Q: The target is the Co-chaperone DjlA N-terminal domain-containing protein from Pseudomonadota.

Target sequence: MIAGIRNFFTQMIEPGAKEPGAASQHALQLATAALLLEMMRMDSAVTAEETAAVTKLLQGRFGLRAEDVETLLVLAADEARQATDYFQFTSLINKNFSAGQKIQVVEYLWQVAYADGHLDAHEQHFMRKIADLLYVPHADYVAAKQRARESG

Starting minibinder: QEEETEEERRRRRQRIIALLIAGGAVILALRQQIEEAGEEEAEALREIIRIIRRLMRRLFRRIRQQ

Folding the sequences together gives this model.
Amino acid sequence: MIAGIRNFFTQMIEPGAKEPGAASQHALQLATAALLLEMMRMDSAVTAEETAAVTKLLQGRFGLRAEDVETLLVLAADEARQATDYFQFTSLINKNFSAGQKIQVVEYLWQVAYADGHLDAHEQHFMRKIADLLYVPHADYVAAKQRARESG
Amino acid sequence: QEEETEEERRRRRQRIIALLIAGGAVILALRQQIEEAGEEEAEALREIIRIIRRLMRRLFRRIRQQ
């Protein structure tokens, strides 16, 4: 379950139009840390040294205590074993992101996909599924792909 | 391959999708912070974005594994 990450994204995604401040910045820092640690757990090639380096970076740059990072690691491990609710995260994005923000997310994903130089058919199909889940219109999807290719 | 159930594969793909979307959303928020940050803070945020993008790329590679 990614409820803890979902809660942070809810606070962060609503353009903190009212009071952007230390609480808002702290929520983004925690969401960023949780995201990094979750992605690293998904990646079987990540070494203990890489995990330690990211942990030290989070502590130094975000002022997170070692106890806070350890708590996030434990929560990420538990959620990975029990997590079945990734569909609700996509619904949260669709409820709270503007059309422009969703297009930007798709563009960032294209930038990541193009970093290896070439896309195969499986990767292109996967990107289509993501754009469909986010309700990004075809014209915007194609334009975002082109912009990412040029920057990449 | 034959030993991974279709449900396990679907769950893994759904998790990758969610993490990739979350990665894009976090990058968007961090870039917004960079616009208001001093140069030292902005450079730190750019370093974090590079790490996020690197991990997202490794997740994309796993899609190729079927």

All structures and outcomes here are computed predictions, not measurements.

The first mutant is V26A/L55F/F60L. Binder V26 touches target F9, T32 and L35; L55 meets M39 and M40; F60 rests on V112, A113, F126 and M127. Does it gain or lose predicted affinity?

A: It loses predicted affinity. A26 only grazes the target and L60 keeps just target A113 and F126, although F55 adds L36 and V46. Thinner hydrophobic packing is a plausible cause, but no single edit can be blamed.

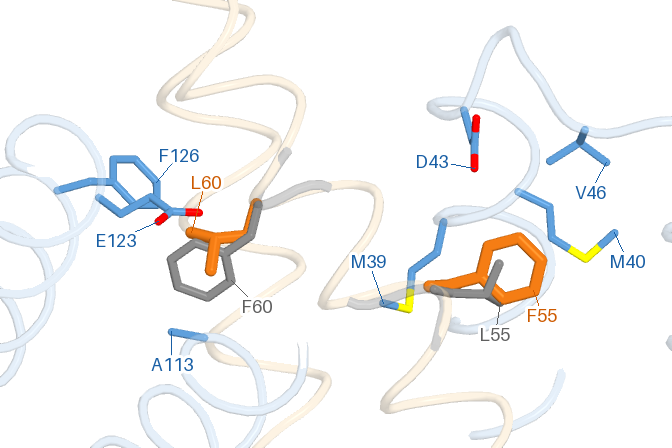
L55F and F60L near target M39, M40, A113 and F126, with old side chains gray, new ones orange and target residues blue. Only one of the repeated predictions is pictured each time, with dashes for its possible hydrogen bonds; a bond that most other predictions lack is treated as absent in the text.

Q: Binder I17 touches target F126, I130 and L133, R53 hydrogen-bonds to Q111 and touches V112, and I63 meets F126. Is I17M/R53S/I63H predicted to bind more strongly or more weakly than the start?

A: More weakly, in the model. M17 adds target K129 and H63 stays on F126, but S53 has no stable partner. Losing arginine's reach, or putting a more polar group against phenylalanine, may account for it.

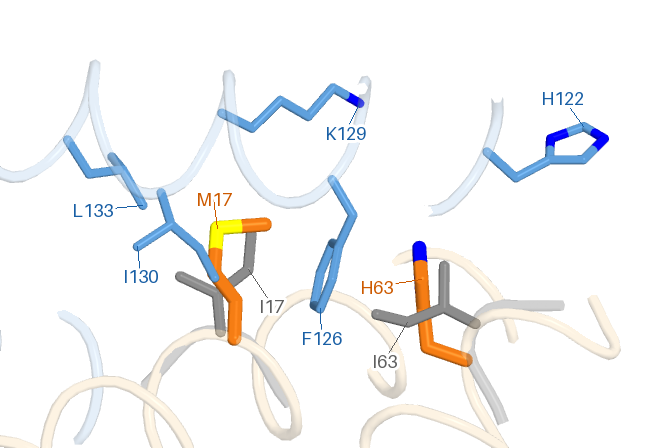
I17M and I63H near target F126, K129, I130 and L133.

Q: Binder A18 sits on target Y86, E41 hydrogen-bonds to Q25, and M56 lies against L109 and V112. Does A18V/E41Q/M56S strengthen or weaken the modelled complex?

A: It strengthens the modelled complex, and all three edits enter the current lead. V18 adds target F89, S56 keeps V112 and hydrogen-bonds to Y108, and Q41 only brushes Q25. Extra aromatic packing and a hydroxyl paired with tyrosine could both help.

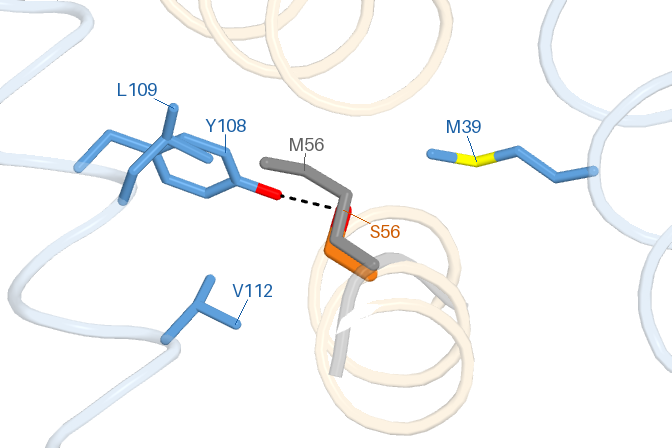
M56S among target M39, Y108, L109 and V112.

Q: In the current lead, Q14 touches target Y86, A29 meets target F8 and L28, and R62 hydrogen-bonds to the M42 backbone. Tell me whether Q14N/A29F/R62M gains or loses predicted affinity.

A: Neither; predicted affinity is about the same, so the edits are dropped. F29 reaches target F9, M12, L28 and F97, while N14 disengages and M62 touches M42 without the hydrogen bond. Gains and losses may cancel.

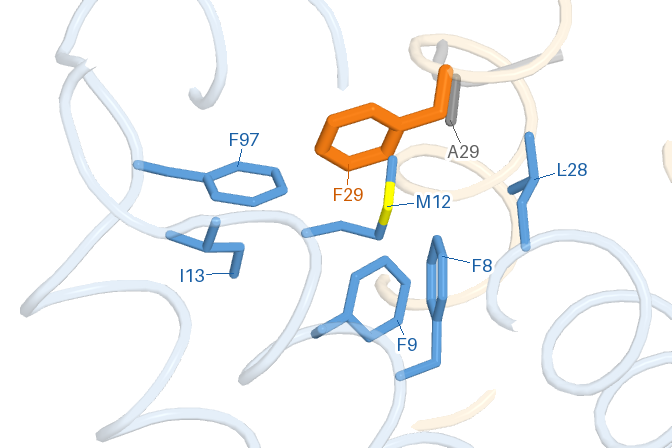
A29F near target F9, M12, L28 and F97.

Q: Binder V26 contacts target T32 and L35, I48 contacts L57 and F62, and I63 contacts F126. Which better describes V26I/I48A/I63V in the predictions: stronger than the current lead, or weaker?

A: A stronger predicted binder, and it becomes the current lead. I26 adds target A31, V63 retains F126, and A48 only skims the surface. Isoleucine's extra carbon may fill its site better, though the three effects are not separated.

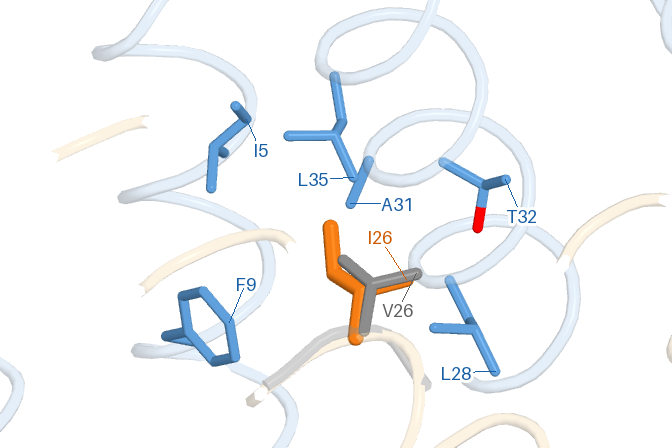
V26I beside target A31, T32 and L35.

Q: Binder Q14 lies on target Y86, L45 on F62, and F60 on V112, A113, E123, F126 and M127. Does Q14N/L45Y/F60L strengthen or weaken the predicted complex?

A: It does neither, and the current lead stays. N14 keeps target Y86, Y45 adds a hydrogen bond to Q29, and L60 gives up E123 and M127. Leucine seems to cover enough of this patch, unless the new bond compensates.

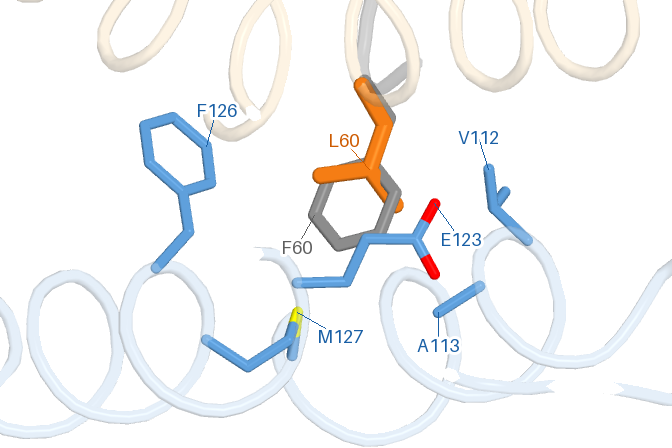
F60L among target V112, A113, E123, F126 and M127.

Q: Binder E2, in a loop, and R10, in the first helix, make no lasting target contact, while A25 touches target F9 and F97. Does E2P/R10E/A25L gain or lose predicted affinity?

A: Neither, so it is not kept. P2 and E10 remain off the interface, and L25 adds target I93 and V105. There appears to be room for leucine, but contacts lost with target I2 and I5 may offset the benefit.

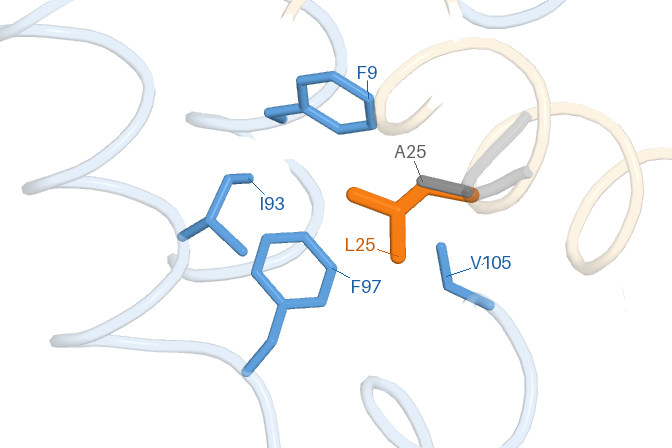
A25L among target F9, I93, F97 and V105.

Q: Binder I27 touches target Y108, L30 touches target L28, and S56 hydrogen-bonds to Y108 and meets V112. Is I27L/L30F/S56P expected to be a stronger binder or a weaker one?

A: A far weaker one is predicted. The binder cannot be placed reliably, so there are no new contacts to interpret. Proline lacks a backbone amide hydrogen and could disrupt the second helix, though the other edits may contribute.

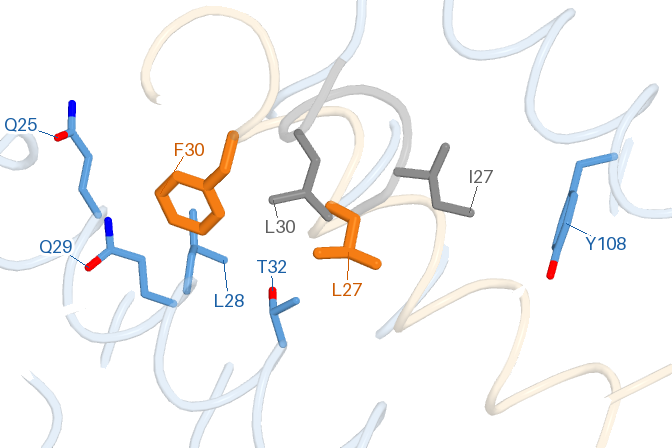
L30F and I27L near target L28, T32 and Y108.

Q: Binder R15 forms a salt bridge with target E38, touches M42 and Q82, and lies near the like-charged R41. A22 meets target I5 and F89, while R57 touches V112 and A115 and pairs with D116 and E123. Does R15Y/A22E/R57V strengthen or weaken the modelled complex?

A: It does neither, leaving the current lead in place. Y15 keeps target M42, E22 keeps I5 and F89, and V57 touches V112 and D116. These salt bridges appear dispensable. The contacts do not explain why glutamate is tolerated among hydrophobic neighbours.

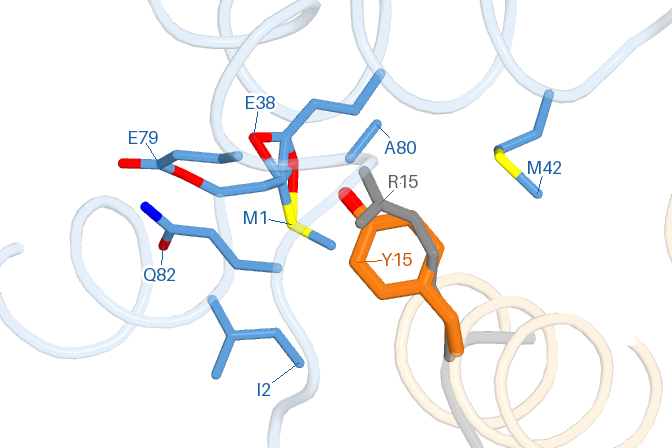
R15Y near target E38, M42 and Q82.

Q: Binder I17 rests on target Y86, F126 and L133, R31 grazes Q111, and F60 covers the patch around F126. Tell me whether I17M/R31E/F60L gains or loses predicted affinity.

A: Neither; the prediction hardly moves, and nothing carries forward. M17 trades target Y86 for K129 and I130, E31 has no steady partner, and L60 holds A113, E123 and F126. Both hydrophobic replacements probably preserve enough packing.

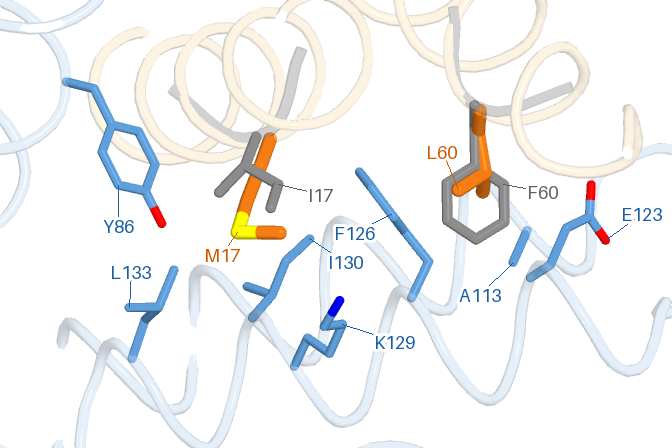
F60L and I17M near target A113, F126, I130 and L133.

Q: Binder L19 lies against target E38, M39 and M42, I26 against A31, T32 and L35, and R62 bonds to the M42 backbone. Is L19H/I26W/R62Y a stronger or weaker predicted binder than the current lead?

A: A much weaker predicted binder. Yet W26 adds target I5, F8 and L28 and hydrogen-bonds to T32, and H19 hydrogen-bonds to E38. Y62 loses the backbone bond. Tryptophan may be too bulky, or histidine too polar beside the methionines; more contacts need not mean a better fit.

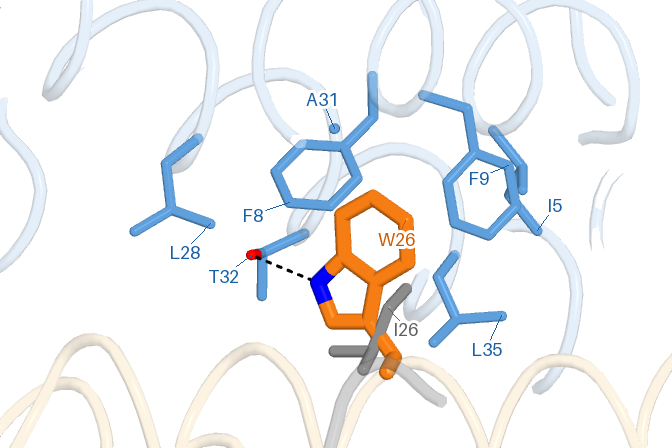
I26W among target I5, F8, L28, T32 and L35.

Q: Binder G23 lightly touches target L35, M39 and Y108, E43 forms a salt bridge with R61, and I52 sits on L35 and L36. Does G23F/E43Y/I52S strengthen or weaken the predicted complex?

A: It weakens the predicted complex greatly. F23 presses on target L35, L109 and V112, Y43 leans on R61, and S52 makes only glancing contact. A ring may crowd the space glycine leaves, while serine probably covers the target's leucines poorly.

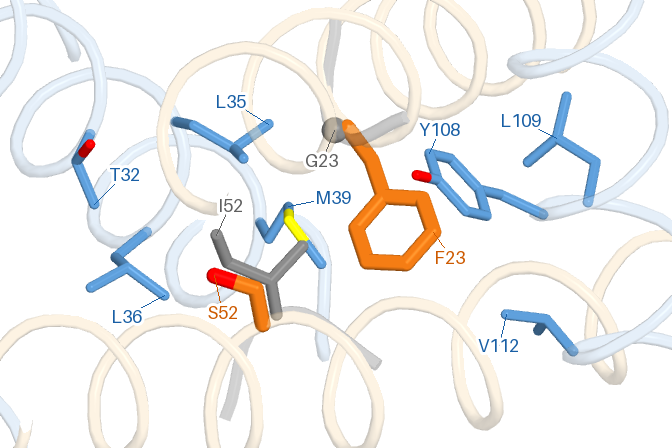
G23F and I52S near target L35, L36, L109 and V112.

Q: G23Y/G24F/E43K changes those same G23 and E43 sites, plus binder G24, which skims target V105 and Y108. Does it gain or lose predicted affinity?

A: It loses a great deal of predicted affinity, and no dependable binding arrangement emerges. Both mutants with a ring at position 23 fare badly, suggesting that the glycines let the first helix approach closely. Neither mutant isolates that effect.

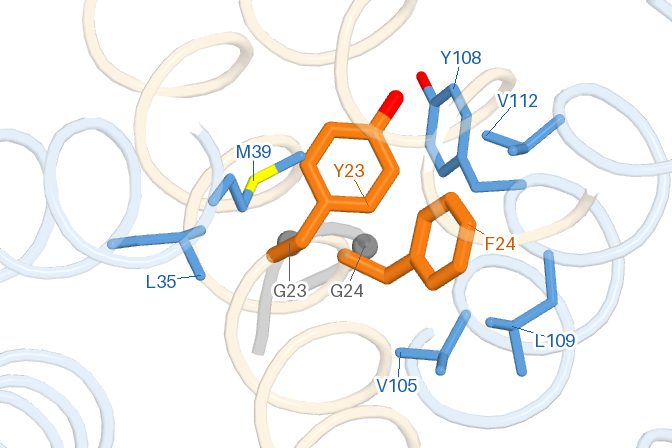
G24F and G23Y near target L35, M39, V105 and Y108.

Q: Binder R15 pairs with target E38, V18 touches I2, Y86 and F89, and I21 nestles against F89, I130 and L134. Which describes R15S/V18Y/I21E in the model: a stronger binder or a weaker one?

A: A weaker one, as modelled. S15 touches target Y86, Y18 shifts to Y86 and F87, and E21 swaps its hydrophobic contacts for a hydrogen bond to T90. Since the R15 salt bridge appears dispensable, lost packing around target F89 is the likelier cause.

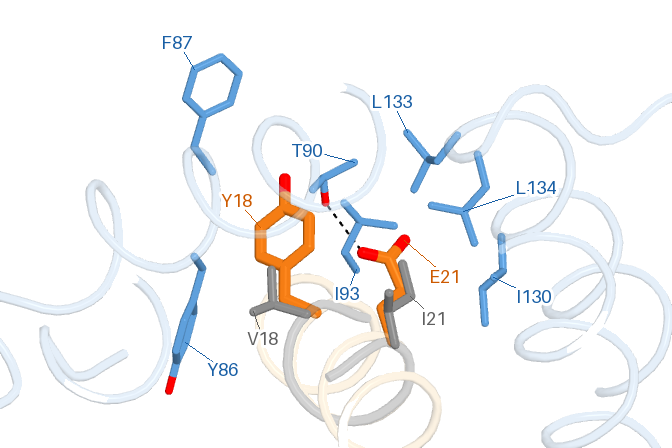
I21E and V18Y near target Y86, F87, T90, I130 and L134.

Q: On the binder's second helix, I51 touches target L36 and V54, L55 touches M39, and L59 touches M39 and M42. Does I51T/L55T/L59V strengthen or weaken the computed complex?

A: It weakens the computed complex sharply. T51 meets target L36 and L57, while T55 and V59 still reach M39. Contact persists, but shorter side chains, two of them polar, probably bury this hydrophobic strip less well.

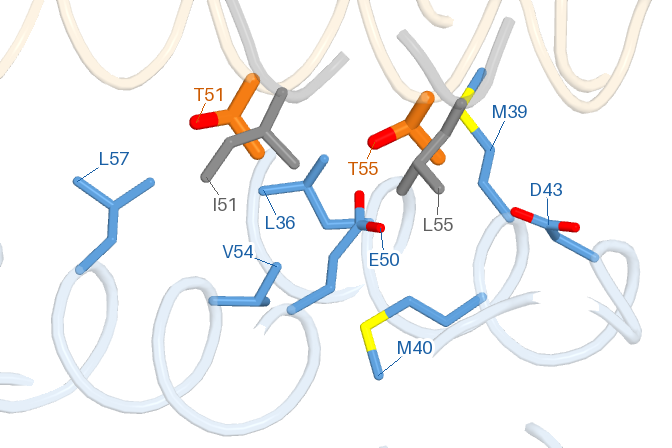
L55T and I51T near target L36, M39, V54 and L57.

Q: Binder R12 touches target M42, binder L28 meets target Q101 and Q104, and F60 occupies the F126 patch. Does R12K/L28M/F60I gain or lose predicted affinity?

A: Neither; predicted affinity is essentially unchanged, and the current lead stays. K12 keeps target M42, M28 keeps Q104, and I60 retains only V112 and E123. This again suggests that position 60 can do without a ring.

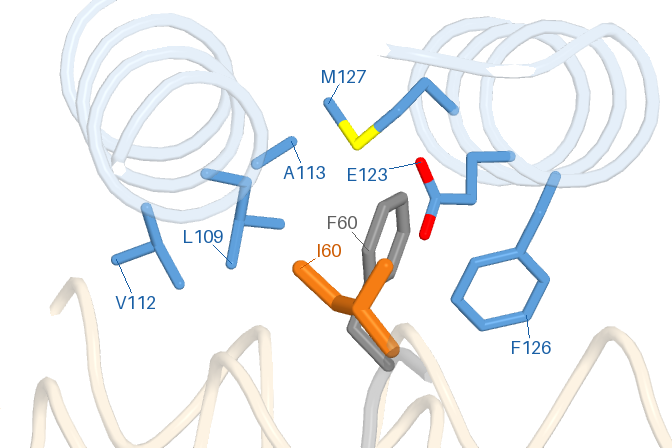
F60I near target V112, A113, E123 and F126.

Q: Which design comes out best overall?

A: The one combining A18V/E41Q/M56S with V26I/I48A/I63V. It is predicted to bind far better than the start, with a confidently modelled interface.

Final sequence: QEEETEEERRRRRQRIIVLLIAGGAIILALRQQIEEAGEEQAEALREAIRIIRRLSRRLFRRVRQQ

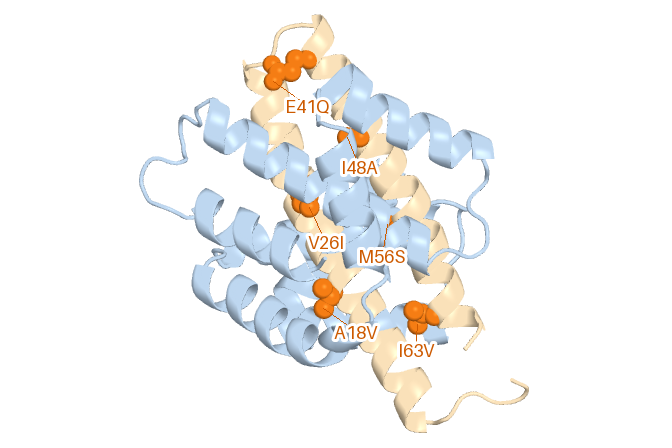
The final complex, with the target pale blue, the binder pale orange and side chains that differ from the start as orange spheres.

Q: What does this target want from a binder?

A: The predictions favor two helices presenting medium-sized hydrophobic side chains, though each preference is inferred from grouped edits. On the first, binder V18 and I21 cover the region around target F89, L19 meets M39 and M42, and I26 fits against A31, T32 and L35. Positions 23 and 24 seem best left as glycine.

On the second, binder I51, I52, L55 and L59 cover the strip around target L36 and M39, and the small, polar S56 pairs with Y108. Position 60 accepts phenylalanine, leucine or isoleucine, while 48 and 63 can be as small as alanine and valine, respectively. Salt bridges from binder positions 15, 43 and 57 appear optional.

The predictions disfavor mutants with rings at the glycines, proline within the second helix, alanine or tryptophan at 26, or polar replacements at 19, 21, 51, 52 and 55.